# Reading a nanobody interface with a UPF0235 protein

Our starting design is a 113-residue nanobody modelled against UPF0235 protein DRQ63_06755, from a Gammaproteobacteria bacterium.

Target sequence: MHRELPVTQKLLIAVRVSPRGSRSEIVGVKDGRLRIKTTAPPADGNANKDVIRQLAKAFKVPPSRVALKKGATGRNKTFLIDSPQVVPDWVREVVPGGGSPGPGS

Starting nanobody: QVQLQESGGGLVQPGGSLRLSCAASGTTFSRSAFGWYRQAPGKERELVASIFNSGFALYAESVEGRFTISRDNVKNTLYLQMNSLKPEDTAMYYCRDRDTGSWGQGTQVTVSS

Numbering is sequential along each chain. The nanobody sits mainly on its CDR2 loop, which spans the target's Leu11–Ile13 strand, Val29, Leu34 and the helical Val91 and Arg92. Framework and CDR3 residues add salt bridges. Every structure and verdict here comes from computation, with nothing measured at the bench. Each candidate is built on, and compared with, the best design so far: the baseline.

## F56Y

In CDR2, Phe56 lies against target Ile13, Val29, Leu34 and Val91. How does a tyrosine version compare?

Prediction: It binds far more weakly. No reliable pose emerges, perhaps because the added hydroxyl is costly to bury among these hydrocarbon side chains.

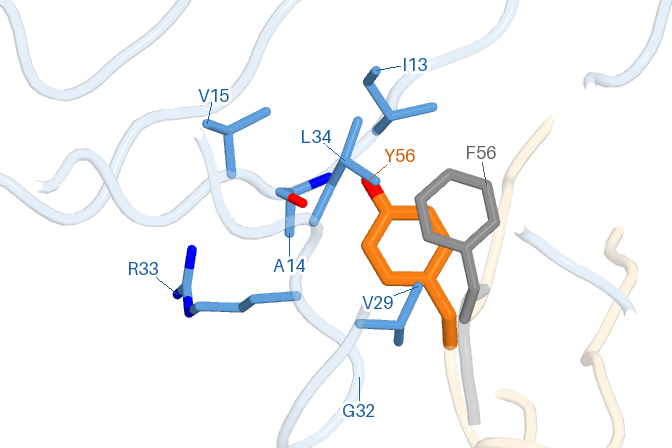
F56Y overlaid on the baseline pose near target Ile13, Val29 and Leu34, with the old side chain gray, the new orange and the target blue. These views use one predicted model apiece and draw its polar contacts as dashes; the discussion ignores those that don't recur across predictions.

## S54T

CDR2's Ser54 touches target Val29 and hydrogen-bonds to the Val91 backbone. Would you keep threonine here?

Prediction: Keep it; binding improves. Thr54 retains both contacts and also nestles against target Val91, Arg92 and Glu93, probably helped by its extra methyl. This becomes the baseline.

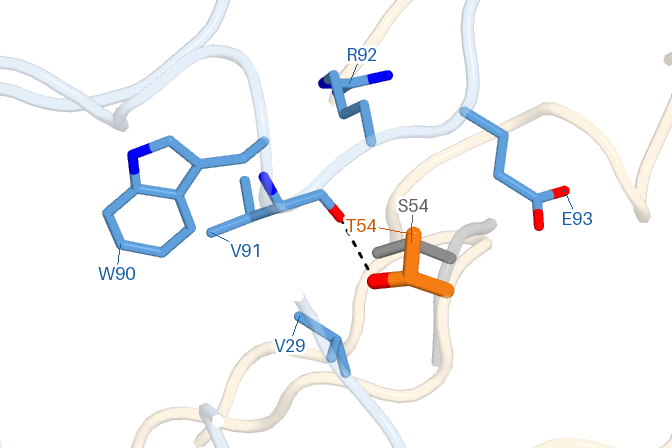
S54T beside target Val29, Val91, Arg92 and Glu93.

## N53Q and R98Q

CDR2's Asn53 rests on target Arg92 and hydrogen-bonds to the Glu93 backbone; CDR3's Arg98 touches target Glu4. With glutamine at both, how well does it bind?

Prediction: Probably better than before, so both carry forward. Gln53 keeps only the Arg92 contact, Gln98 grazes target His2 and Arg3, and binder Leu58 reaches target Leu5. These contacts do not clearly explain the gain or assign it to either change.

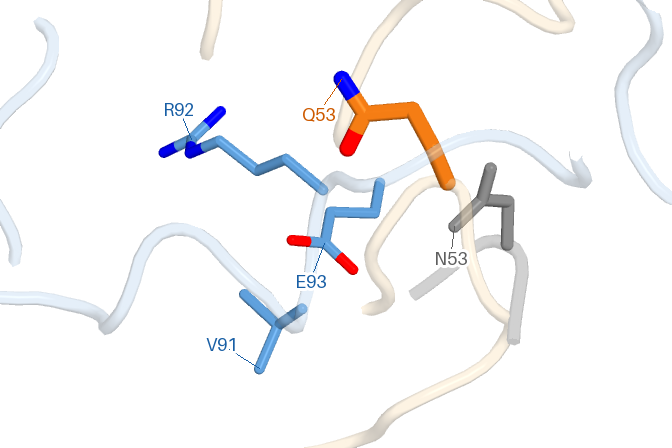
N53Q beside target Val91, Arg92 and Glu93.

## F52Y and D99R

CDR2's Phe52 covers target Val87, Val91 and Arg92, while CDR3's Asp99 forms a salt bridge with that arginine. How does the double change compare?

Prediction: It binds more tightly, and both changes join the baseline. Tyr52 keeps the ring's contacts; Arg99 gives up the bridge and only brushes target His2. Binder Tyr37 and Thr100 gain hydrogen bonds to target Glu4 and His2, while Leu58 and Glu61 lose some packing. Anchoring the target's N-terminal tail may help, though neither change is isolated.

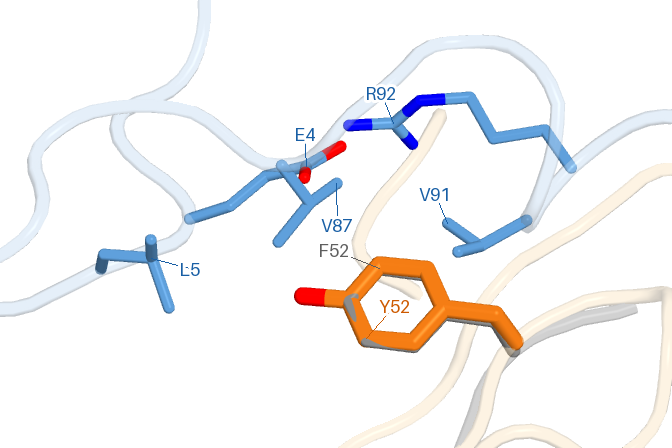
F52Y near target Val87, Val91 and Arg92.

## Y52L

Tyr52 now covers target Val87, Val91 and Arg92. Would you keep leucine instead?

Prediction: Drop it; binding suffers greatly. Leu52 holds only Val91, the pose shifts, and binder Tyr37 loses its bond to target Glu4. Being hydrophobic seems insufficient without the ring's broad face.

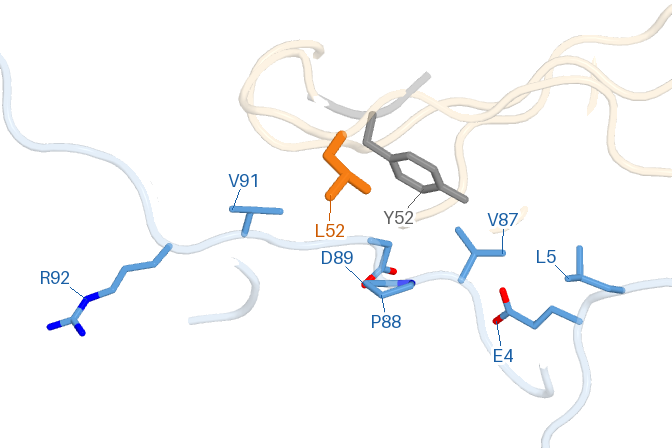
Y52L near target Val87, Val91 and Arg92.

## Y52V and R96S

Valine replaces that same ring, and serine replaces CDR3's Arg96, which hydrogen-bonds to the backbone of target Arg3. How well does this bind?

Prediction: Probably far less well. Neither new residue holds a steady contact, and the pose moves. Both may be too short to reach.

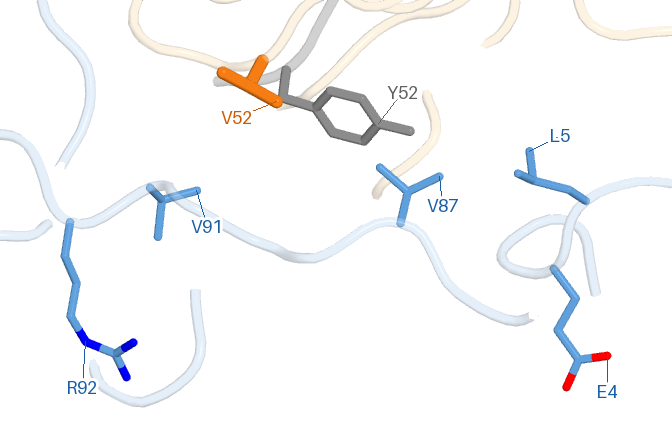
Y52V near target Val87, Val91 and Arg92.

## L58V

CDR2's Leu58 leans on target Leu11. How does valine compare?

Prediction: It binds more weakly. Val58 touches target Ile13 instead, and binder Tyr52 loses target Arg92. The shorter side chain, branched near the backbone, probably fits less well.

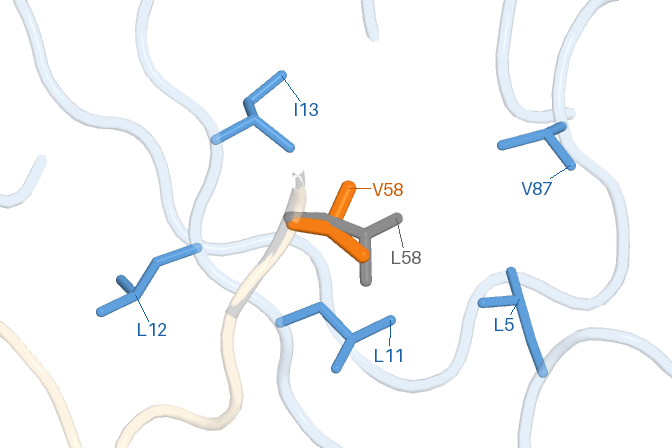
L58V beside target Leu11 and Ile13.

## L58Y and R96I

Tyrosine replaces Leu58, the partner of target Leu11, and isoleucine replaces Arg96, the partner of target Arg3. Keep or drop?

Prediction: Drop it; binding falls sharply. The complex has no dependable pose. Crowding at 58 and a lost hydrogen bond at 96 could each contribute.

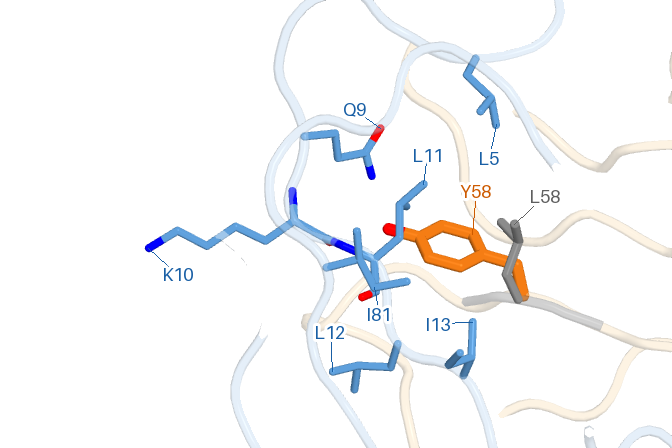
L58Y overlaid on the baseline pose near target Leu11 and Ile13.

## Y52N and F56Y

Tyr52 covers target Val87, Val91 and Arg92; Phe56 contacts target Ile13, Val29, Leu34, Phe59 and Val91. With both changed, how well does it bind?

Prediction: Probably much less well. In a shifted pose, Asn52 hydrogen-bonds to the target's Trp90 backbone, while Tyr56 leaves Ile13, Phe59 and Val91 for Gly32, Arg33 and Trp90. The new contacts apparently cannot replace the hydrophobic packing.

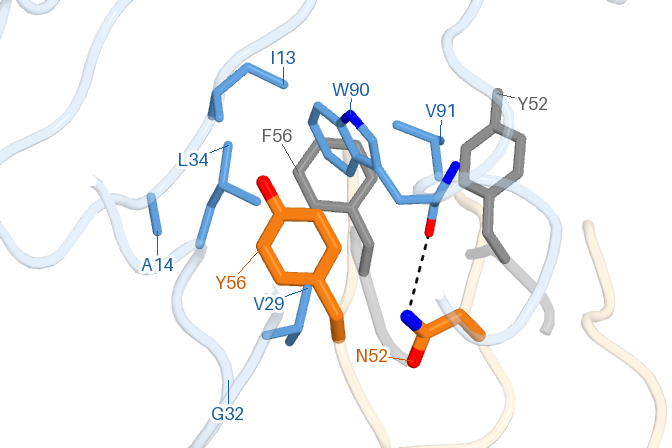
F56Y and Y52N near target Ile13, Val29, Trp90 and Val91.

## R96I

Arg96 hydrogen-bonds to the target's Arg3 backbone. How does isoleucine alone compare?

Prediction: It binds far more weakly. Ile96 merely skims target His2, and binder Gln98 and Thr100 lose their hold on the tail. Arginine's long, hydrogen-bonding side chain probably steadies this whole patch.

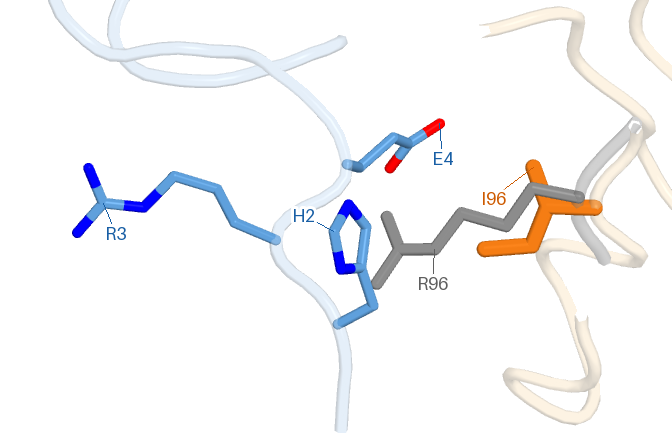
R96I beside target His2, Arg3 and Glu4.

## Y52N

Would you keep asparagine alone in place of Tyr52, over target Val87, Val91 and Arg92?

Prediction: Drop it; binding suffers badly. Asn52 only grazes target Val29, Trp90 and Val91, and the pose shifts. A small amide seems unable to cover the ring's footprint.

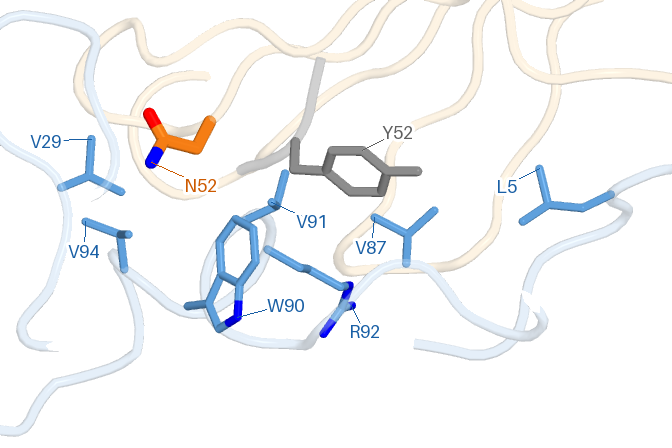
Y52N near target Val87, Trp90, Val91 and Arg92.

## L58F

Phenylalanine replaces Leu58 against target Leu11. How well does it bind?

Prediction: Probably far less well. No trustworthy pose appears. With no hydroxyl to blame, the ring's bulk is the likely problem.

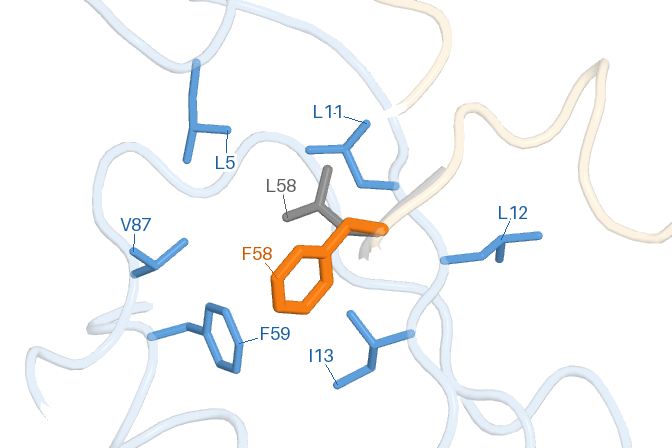
L58F overlaid on the baseline pose near target Leu5, Leu11 and Ile13.

## A33F and L58I

CDR1's Ala33 lightly brushes target Arg92, and Leu58 rests on target Leu11. How does this pair of changes compare?

Prediction: It binds more weakly. Phe33 meets target Glu4 and Arg92, and Ile58 meets Leu11 and Ile13. However, binder Thr54 loses its backbone-to-backbone bond with target Val91, and Phe56 loses Leu34. Either change may disturb CDR2's seating.

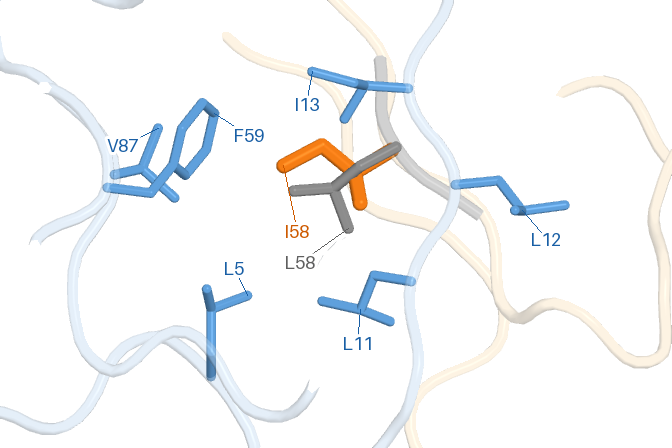
L58I beside target Leu11 and Ile13.

## Y59P

CDR2's Tyr59 pairs with target Leu12 through a backbone hydrogen bond. Would you keep proline?

Prediction: Drop it; binding is greatly reduced. No convincing pose forms. Proline lacks an amide hydrogen and constrains the chain, which probably disrupts the pairing.

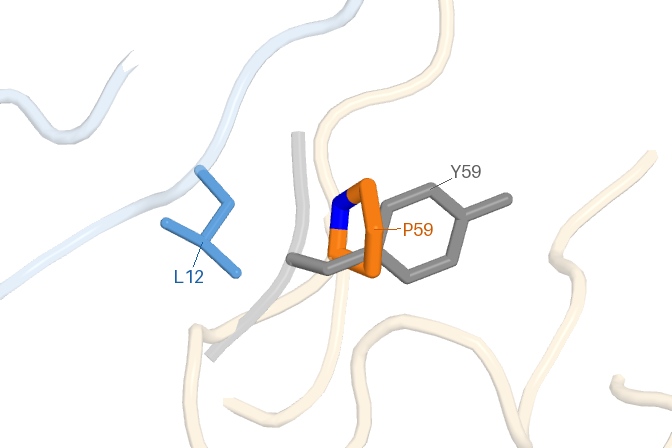
Y59P overlaid on the baseline pose beside target Leu12.

## L58F and R96Y

Rings replace both Leu58, against target Leu11, and Arg96, bonded to target Arg3. How well does this bind?

Prediction: Probably much less well, with no reliable pose. L58F does this by itself, so we learn little about Tyr96.

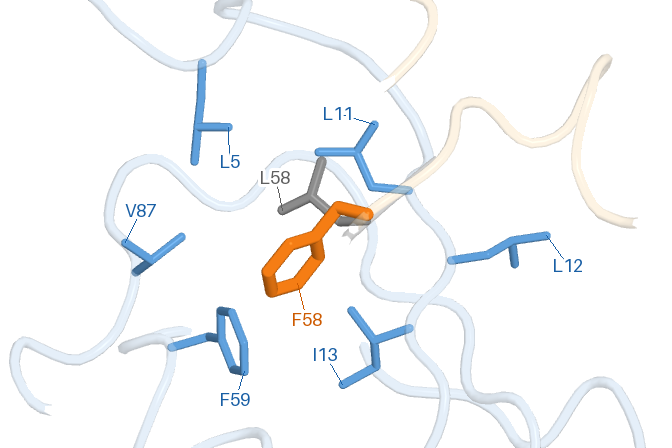
L58F overlaid on the baseline pose near target Leu11 and Ile13.

## F56V and Y59W

Phe56 fills the patch around target Ile13, Val29 and Leu34, and Tyr59 pairs with the Leu12 backbone. How do valine and tryptophan compare?

Prediction: The candidate binds about as the baseline does, and is not carried forward. Val56 retains only Ile13 and Val29. Trp59 preserves the pairing and spreads over target Leu12, Ile13, Ala14 and Thr78, possibly offsetting the lost packing.

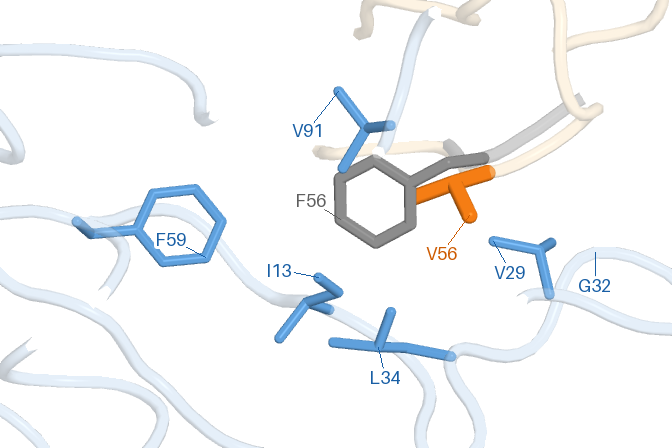
F56V near target Ile13, Val29, Leu34 and Val91.

## R99Q

Arg99 makes only glancing contact with target His2. Would you keep glutamine?

Prediction: Either way; binding hardly shifts, so the baseline stands. Gln99 has no steady partner and binder Thr100 loses its His2 bond, suggesting neither contact contributes much.

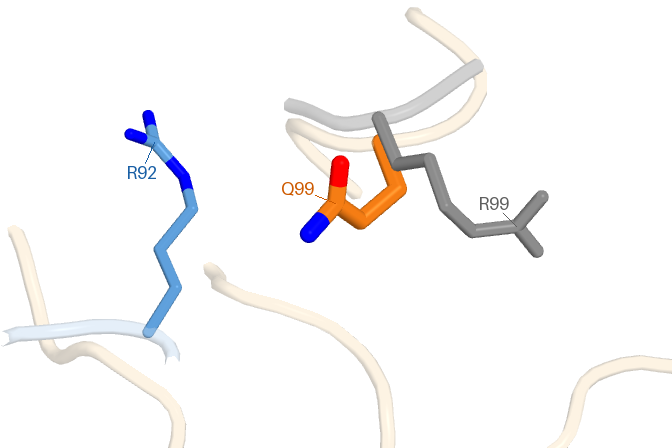
R99Q with target Arg92.

## L58V and R96S

Smaller residues replace Leu58 and Arg96, the partners of target Leu11 and Arg3. How well does this bind?

Prediction: Probably far less well, with no dependable pose. The loss exceeds that of L58V alone, which suggests that serine at 96 adds a cost.

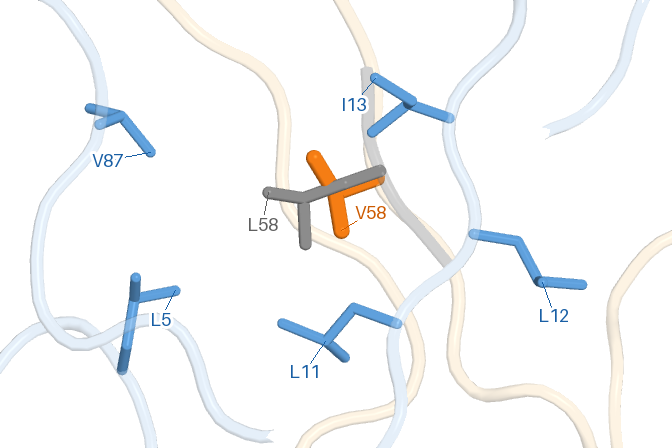
L58V overlaid on the baseline pose near target Leu11 and Ile13.

## The resulting design

The best design carries F52Y, N53Q, S54T, R98Q and D99R. It is predicted to bind far better than the start, with a confidently modelled interface.

Final sequence: QVQLQESGGGLVQPGGSLRLSCAASGTTFSRSAFGWYRQAPGKERELVASIYQTGFALYAESVEGRFTISRDNVKNTLYLQMNSLKPEDTAMYYCRDQRTGSWGQGTQVTVSS

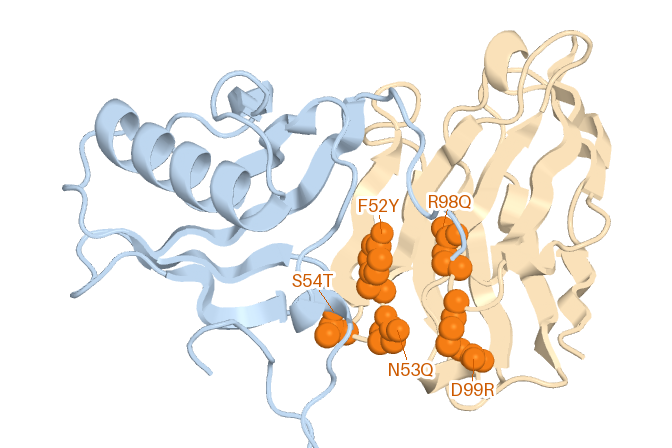
The whole final complex, target pale blue and binder pale orange, with changed side chains as orange spheres.

## What this target wants

The predictions favor a closely fitted CDR2. Binder position 52 wants an aromatic ring over target Val87, Val91 and Arg92, and 54 favors threonine, which combines packing with a hydrogen bond. Phenylalanine suits 56, against target Ile13, Val29 and Leu34; valine holds level there in combination with Trp59. Leucine fits best at 58, and 59 needs a backbone able to pair with target Leu12.

Outside CDR2, the predictions favor Arg96 holding the target's N-terminal tail, while 99 accepts arginine or glutamine. Framework Glu61 and Glu64 form salt bridges with target Lys69 and Lys70, though no candidate tests them. The models argue against giving up the ring at 52, tyrosine at 56, rings or valine at 58, proline at 59, and isoleucine or, probably, serine at 96.